Redesigning a small helical binder against the UPF0200 protein GPW16_03795

The target is the UPF0200 protein GPW16_03795, from Archaea; the sequence shown may be one domain of it.

Target sequence: MIVLLVGMPGSGKEEFKKVAMELGWEVVSMGDVVRNYTTSLGLELNEKNVGSVASSERETKGMDIWARRTLEKIKNKKTVVDGIRNREEVEFFKKNLGEKLVLVAILSSEKTRFQRIINRGRLDDVKNIEEFEERDRRELSWGLGNVISKSDYFIVNEGTLEEFKEKVRSFLNSLKDC

Starting binder, the first reference: MSEFEERLERAFEYFKRMVVLILAGDKEGLKEVEKEFERYIAESIKKLNDEEKDEFKERVRYYKSMLEELKKGR

The predicted pose of the binder on its target:
């Protein structure tokens, strides 16, 4: 089973991935695929270069180019794929993996995610909840909202870390090995 | 597709619509969809047999539990 993992910033994707690895799942990041490709072009790894390469490749080779390249990196039947950004990427995986694919969204309220982000570190560009809410609305309306609405499963992360970890274990153990 | 399967599928679509509205902070839109969902639940209960009703209600309860958890941030 291949699991496409989505969620807004601060929703708990890192914790999901950690539990998955503990249960013997491989984790593949589309972001790492983009970074590795950027390095292969001889470019310095920084946010500007990685973003430019990501965008340029989507424009010239298709909106699903990174999904295509990521599929090649999947070596294990039990794989979590992180970094999905748009509906074309989801459609590519569905078309190529069919019944072997599930899309799971990790859900947390805006307030909870804001609190986690503040507590983890300093967010100089997000100083109040109104600014955070505006960014959330933009991300939902662009691509991430569409991906969330296409999810097969949902895991709500509003309680304790232990409660969330148990939900993730239960979810992953419920999937057929196919 | 059986009527039961169609009704479960549509209940899931209602759930997904409400999730998006909660994440977007659209309280008025959410209230409208919640009203539609309650009417849909009532209609479905009238059309399903006893075994199907029990499973449908349990699925709806599960969806409502997730929505409540998400709305309260608890």
């Amino acid at each position: 089973m291949i699991v496409l993992l989505v969620g807004m910033p601060g929703s708990g994707k890192e914790e999901f991935k950690k539990v998955a690895m503990e249960l013997g799942w491989e984790v593949v990041s589309m972001g790492d695929v983009v970074r590795n490709y950027t390095t292969s072009l001889g470019l310095e790894l920084n946010e500007k270069n990685v973003g430019s390469v990501a965008s340029s490749e989507r424009e010239t080779k298709g909106m699903d180019i990174w999904a295509r390249r990521t599929l090649e990196k999947i070596k294990n039947k039990k794989t979590v794929v992180d970094g999905i950004r748009n509906r074309e990427e989801v459609e590519f995986f569905k078309k190529n993996l069919g019944e072997k694919l599930v899309l799971v969204a990790i859900l947390s309220s805006e307030k909870t995610r804001f609190q986690r982000i503040i507590n983890r570190g300093r967010l100089d560009d997000v100083k109040n909840i109104e600014e955070f809410e505006e960014r959330d609305r933009r991300e939902l309306s662009w691509g991430l909202g569409n991906v969330i609405s296409k999810s097969d499963y949902f895991i709500v992360n509003e309680g304790t870390l232990e409660e969330f970890k148990e939900k993730v274990r239960s979810f992953l153990n419920s999937l057929k090995d196919c | 597709m059986s009527e039961f399967e169609e009704r479960l599928e549509r209940a899931f679509e209602y759930f997904k619509r409400m999730v998006v509205l909660i994440l977007a902070g659209d309280k008025e839109g959410l209230k409208e969809v919640e009203k539609e969902f309650e009417r849909y639940i009532a209609e479905s209960i009238k059309k399903l047999n006893d075994e199907e009703k029990d499973e449908f209600k349990e699925r709806v309860r599960y969806y409502k539990s997730m929505l409540e958890e998400l709305k309260k941030g608890r």

Every structure and every binding outcome described here comes out of a computer model; none has been measured.

When you put Y62→F into the binder, predicted affinity for the target falls. Y62 sits on helix 3, where the tyrosine only grazes the target's F154. Phenylalanine differs from it by a single missing hydroxyl, yet the model can no longer place the residue reliably against the target. So light a contact doesn't explain the loss, and the reference keeps its tyrosine.

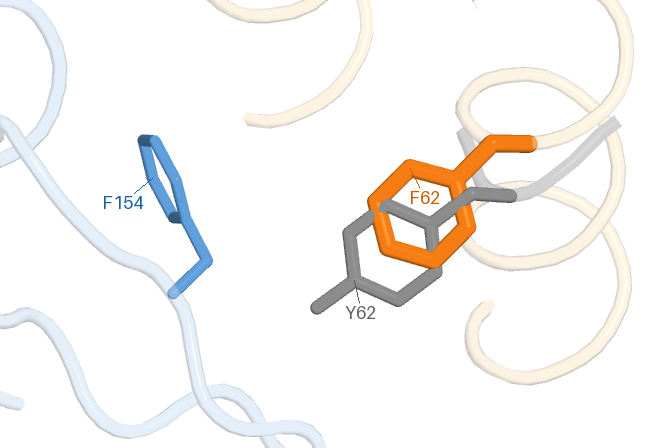
Close-up of Y62→F with the target's F154; the old side chain is gray, the new one orange and the target's residues blue. These views use one predicted model apiece and draw its polar contacts as dashes; the description keeps to bonds found in a majority of the models.

The binder bearing L23→A is predicted to stick to the target worse than the reference. L23 lies near the end of helix 1, and its side chain rests against L140 and I148, two greasy residues on the target's helices. Alanine is also nonpolar but much smaller, and its position at the interface is no longer predicted with confidence. The likely reason is lost bulk: alanine is too short to fill the space leucine occupied. L23 stays.

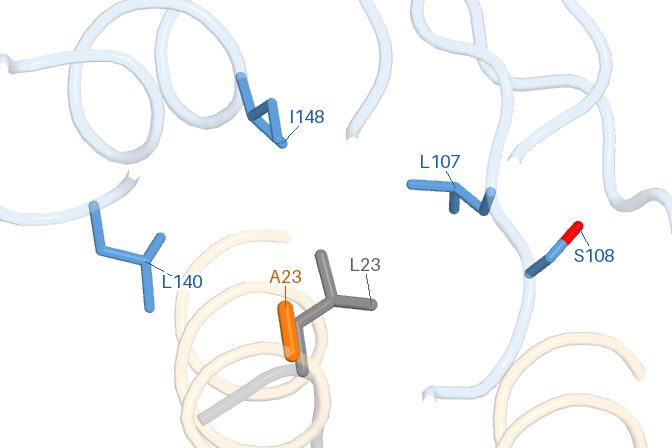
Close-up of L23→A with the target's L107, S108, L140 and I148.

After K31→R, the binder is predicted to bind as before. K31 is on helix 2 and has no lasting contact with the target, and the arginine that replaces it has none either. Both side chains are long and positively charged, so the substitution changes little even in principle. The reference is unchanged.

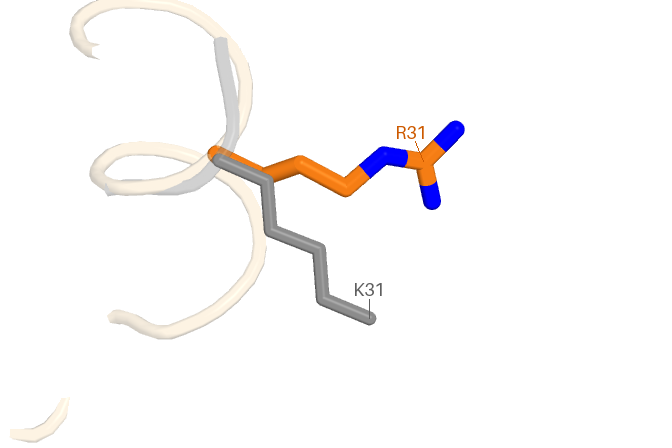
Close-up of K31→R, where no target residue is close enough to be drawn.

Once the R74→Y design is considered, binding is expected to stay level with the reference. R74 is the binder's last residue, in a loose tail, where it brushes the target's E158, G159 and E163. The tyrosine gives those up for a glancing touch on S109, and elsewhere F12 loses its contact with the target's D152. Since the prediction hardly moves, the tail's light contacts probably count for little. The arginine remains.

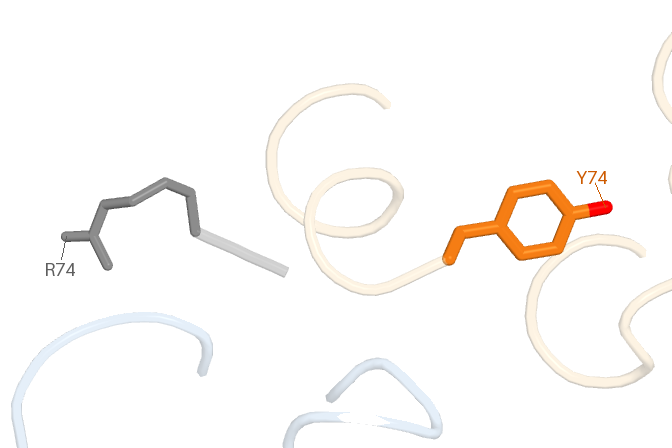
Close-up of R74→Y, with the old binder laid onto the new pose and no target residue close enough to be drawn.

Under the L70→R substitution, interaction with the target is predicted to be strongly disfavoured. L70, on helix 3, nestles against the target's L107 and S108, at the end of a strand and the start of a loop. With arginine there, the model offers no trustworthy placement. A plausible reason is that a charged side chain is costly to bury beside a nonpolar residue like L107. The reference keeps L70.

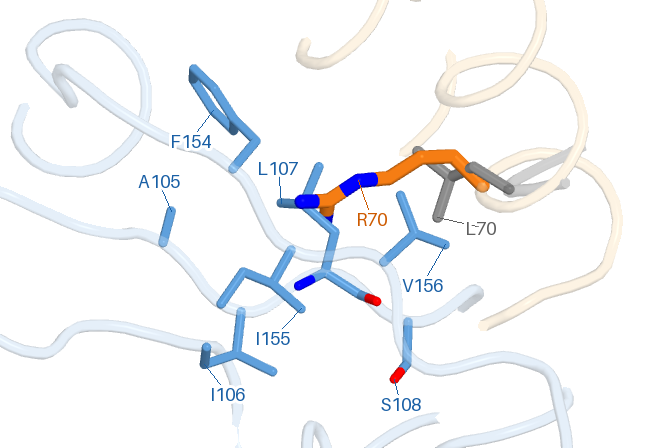
Close-up of L70→R, the variant laid onto the earlier design's pose, with the target's A105, I106, L107, S108, F154, I155 and V156.

The thing to know about F12→K is that it is predicted to leave the interaction with the target about where it was. F12, on helix 1, presses its ring against the target's D152 and F154. Lysine gives up the contact with F154, but its side chain hydrogen-bonds to the backbone of D152, and the binder's K16 gains a similar bond to the backbone of S151. These polar contacts may roughly pay for the lost aromatic one. With no net gain, F12 stays.

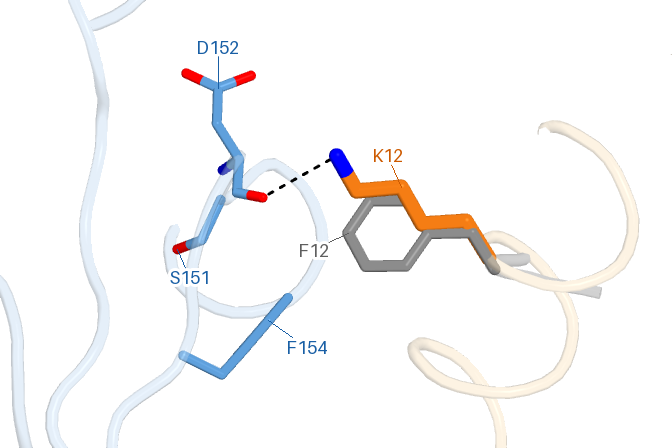
Close-up of F12→K with the target's S151, D152 and F154.

When you put E69→D into the binder, predicted affinity for the target holds. E69 is on helix 3, lying against the target's V156 and E158 and forming a salt bridge with K167. Aspartate carries the same charge on a shorter side chain; it merely skims V156 and E158, and the salt bridge is gone. That the outcome barely shifts suggests the salt bridge contributes little here. The reference still has E69.

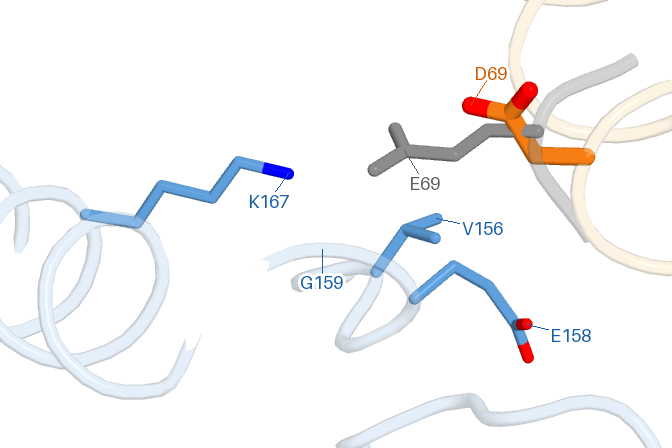
Close-up of E69→D with the target's V156, E158, G159 and K167.

The binder bearing K16→Y is predicted to stick to the target far worse than the reference. K16 is on helix 1, one residue along from F15, and its long side chain lies against the target's F154. Tyrosine could in principle stack on that ring, but the model finds no dependable arrangement for it. Perhaps the bulky, rigid ring doesn't fit where a slim, flexible chain does. K16 is retained.

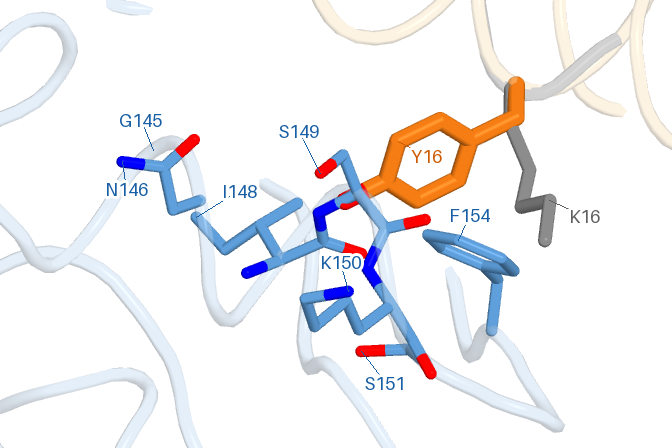
Close-up of K16→Y, the variant laid onto the earlier design's pose, with the target's G145, N146, I148, S149, K150, S151 and F154.

After G25→K, the binder is predicted to bind more tightly than the reference. G25 is in the loop after helix 1 and, having no side chain, makes no steady contact with the target. Lysine reaches E110 and E133, two acidic residues on the target's helices, and forms salt bridges with both. Opposite charges meeting where nothing was in contact before is the likely source of the gain. This design becomes the new reference, so K25 is carried forward.

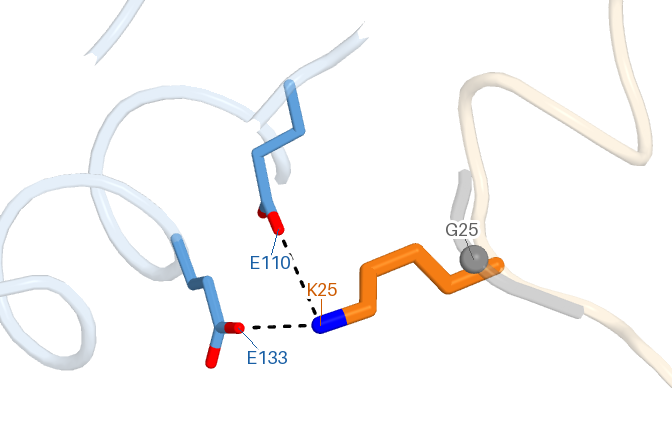
Close-up of G25→K with the target's E110 and E133.

Once the E69→Q design is considered, binding is expected to increase greatly relative to the reference. At this helix 3 position the glutamate touches V156 and E158 and pairs with K167. Glutamine is nearly the same size but uncharged: it keeps V156 and loses both E158 and the salt bridge, while L23 picks up a contact with the target's M8. One reading is that a negative charge is unwelcome near the acidic E158, which would also fit the lack of gain from aspartate. Q69 joins K25 in the new reference.

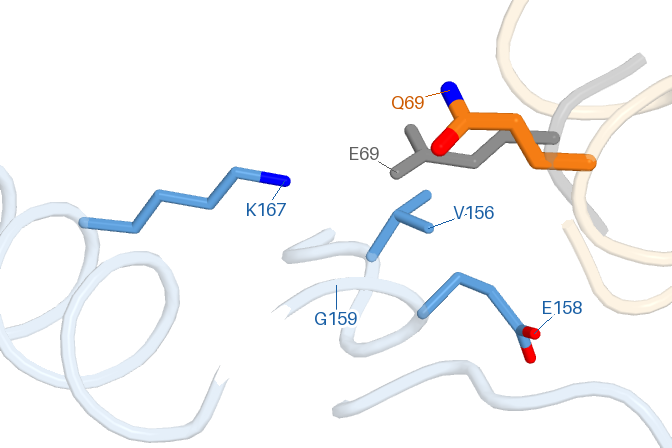
Close-up of E69→Q with the target's V156, E158, G159 and K167.

Under the V19→K substitution, interaction with the target is predicted to be strongly disfavoured. V19 is in the middle of helix 1, tucked against the target's L107. The lysine has no reliable modelled position. As with arginine at position 70, which faces the same leucine, a charge is probably a poor partner for this nonpolar surface. V19 stays in the reference.

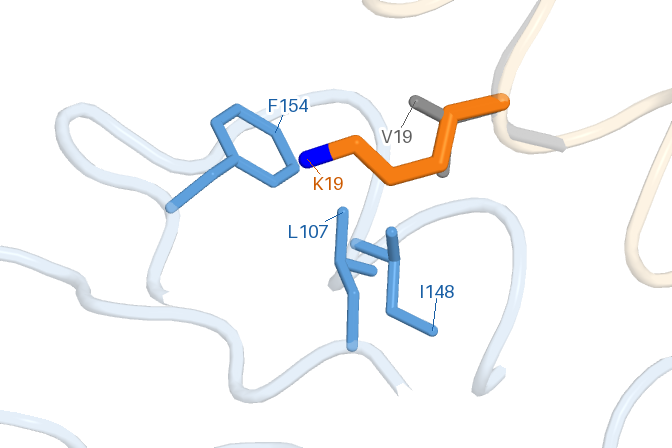
Close-up of V19→K, the variant laid onto the earlier design's pose, with the target's L107, I148 and F154.

The thing to know about M66→Q is that it is predicted to weaken the interaction with the target severely. M66, on helix 3, covers V156 on a target strand. Glutamine still reaches V156, but around it F12 lets go of F154 and L23 lets go of M8; a new hydrogen bond from K16 to the backbone of S151 and a new contact between V19 and F154 don't make up for this. A polar side chain is likely a weaker match for valine than methionine is. M66 is kept.

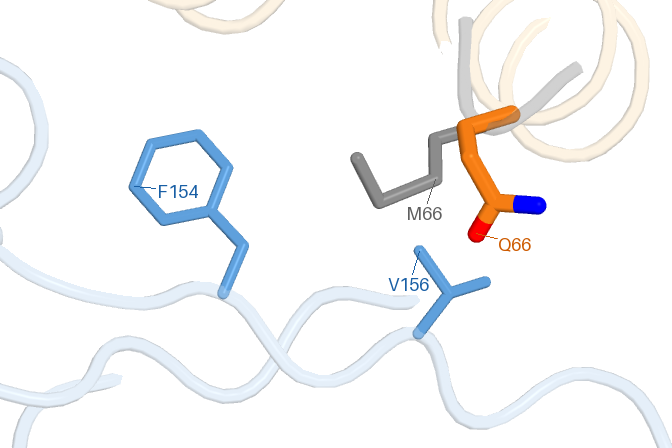
Close-up of M66→Q with the target's F154 and V156.

When you put K27→Y into the binder, predicted affinity for the target holds. K27 is at the start of helix 2 and has no steady contact with the target. The tyrosine has none either, so even a large change in chemistry has nothing to act on. The reference keeps the lysine.

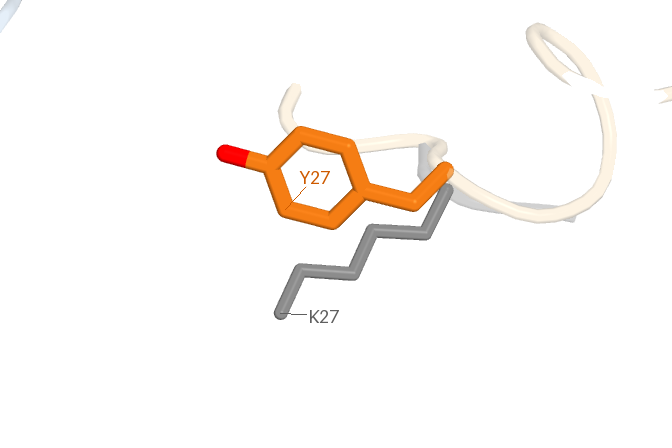
Close-up of K27→Y, where no target residue is close enough to be drawn.

The binder bearing A24→E is predicted to stick to the target better than the reference. A24 is at the end of helix 1, beside K25, and only just meets the target's L140. Glutamate meets L140 just as faintly, and no other contact changes, so the contacts don't account for the gain. The substitution is carried forward all the same, and the reference now holds E24, K25 and Q69.

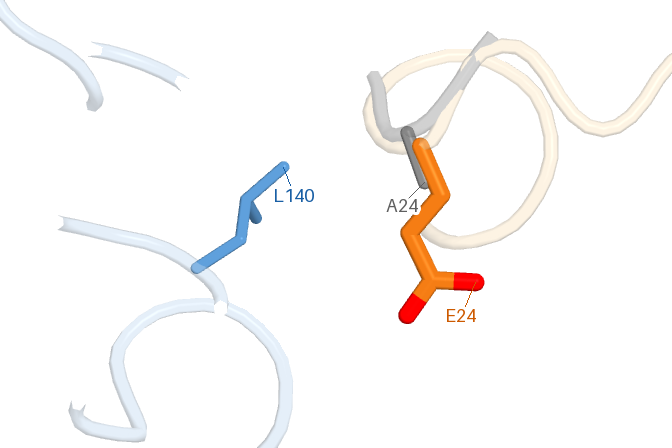
Close-up of A24→E with the target's L140.

After F12→L, the binder is predicted to bind much more loosely. The phenylalanine lies on the target's D152 and F154; leucine loses D152 and keeps only a faint touch on F154. K16 gains a hydrogen bond to the backbone of S151, which isn't enough to compensate. Leucine has neither the aromatic ring of phenylalanine nor the polar end that let lysine bond to D152 in the earlier design, which may be why it fares so poorly. F12 stays.

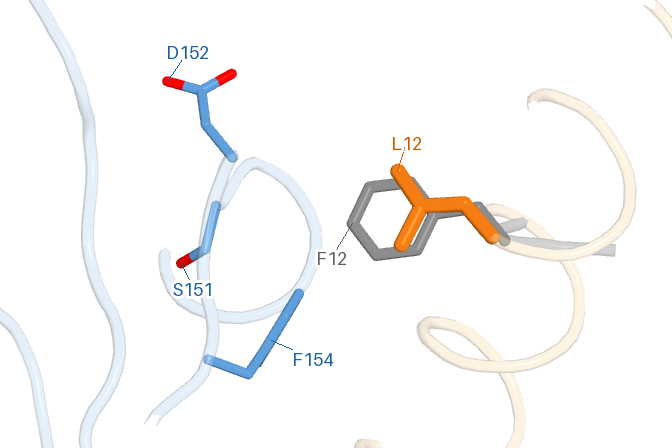
Close-up of F12→L with the target's S151, D152 and F154.

Once the L23→M design is considered, binding is expected to decrease greatly relative to the reference. L23 rests on the target's M8, L140 and I148, and methionine, similar in size and also nonpolar, rests on the same three. Nothing in the contacts explains so large a drop. The reference keeps its leucine.

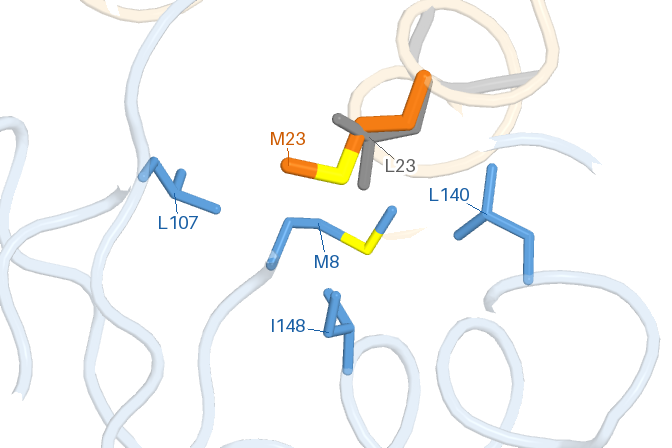
Close-up of L23→M with the target's M8, L107, L140 and I148.

Under the K25→E substitution, interaction with the target is predicted to be strongly disfavoured. K25 holds salt bridges to the target's E110 and E133. Glutamate reverses the charge, setting a third acid close to those two, and repulsion between like charges is the natural explanation. K25 stays.

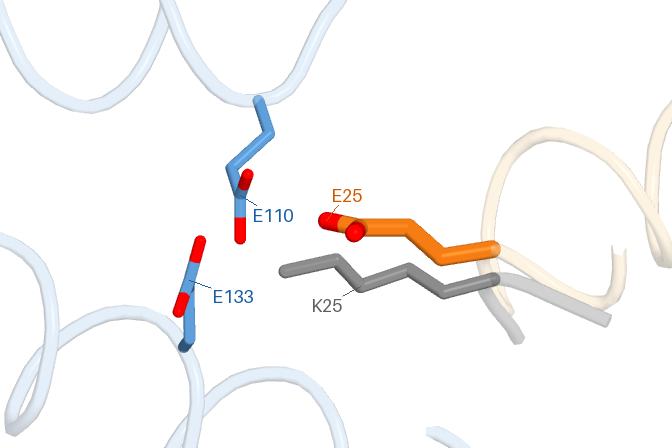
Close-up of K25→E with the target's E110 and E133.

The best design overall is therefore the starting binder with A24→E + G25→K + E69→Q, predicted to bind far better than the start.

Final binder: MSEFEERLERAFEYFKRMVVLILEKDKEGLKEVEKEFERYIAESIKKLNDEEKDEFKERVRYYKSMLEQLKKGR

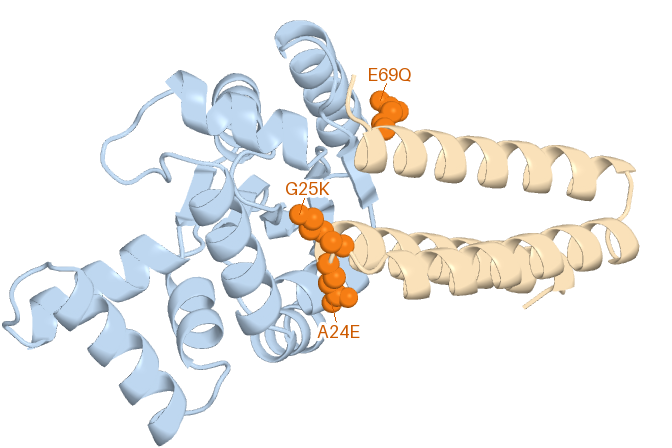
The whole final complex, target pale blue and binder pale orange, with the side chains that differ from the start as orange spheres.

What this target wants, as far as the predictions go, is a mostly nonpolar face with a positive charge at one edge. Helix 1 carries much of it. The models favor phenylalanine at position 12, against D152 and F154; lysine held level there in the starting design, but leucine did badly in a later one. V19 and L70 both meet L107, and a positive charge at either is predicted to be very costly. Position 23 favors leucine itself, since both a smaller and a similarly sized nonpolar residue lose ground. K16 is preferred over tyrosine beside F154, and M66 over glutamine beside V156. F15 on F154 and V20 on G145 and S149 also belong to the modelled interface, but neither was varied.

Charge matters most at position 25, where the predictions favor lysine facing E110 and E133 and strongly disfavor glutamate. At position 69, neutral glutamine is preferred to either acid, even at the cost of a salt bridge. Two preferences come without a clear reason: glutamate at 24 and tyrosine at 62. Positions 27 and 31, which don't reach the target, and the tail at 74 show little effect for the changes tried, so effort is better spent elsewhere. The main things to avoid are charges against L107, acids facing E110 and E133, and the assumption that keeping the same contacts keeps the predicted binding.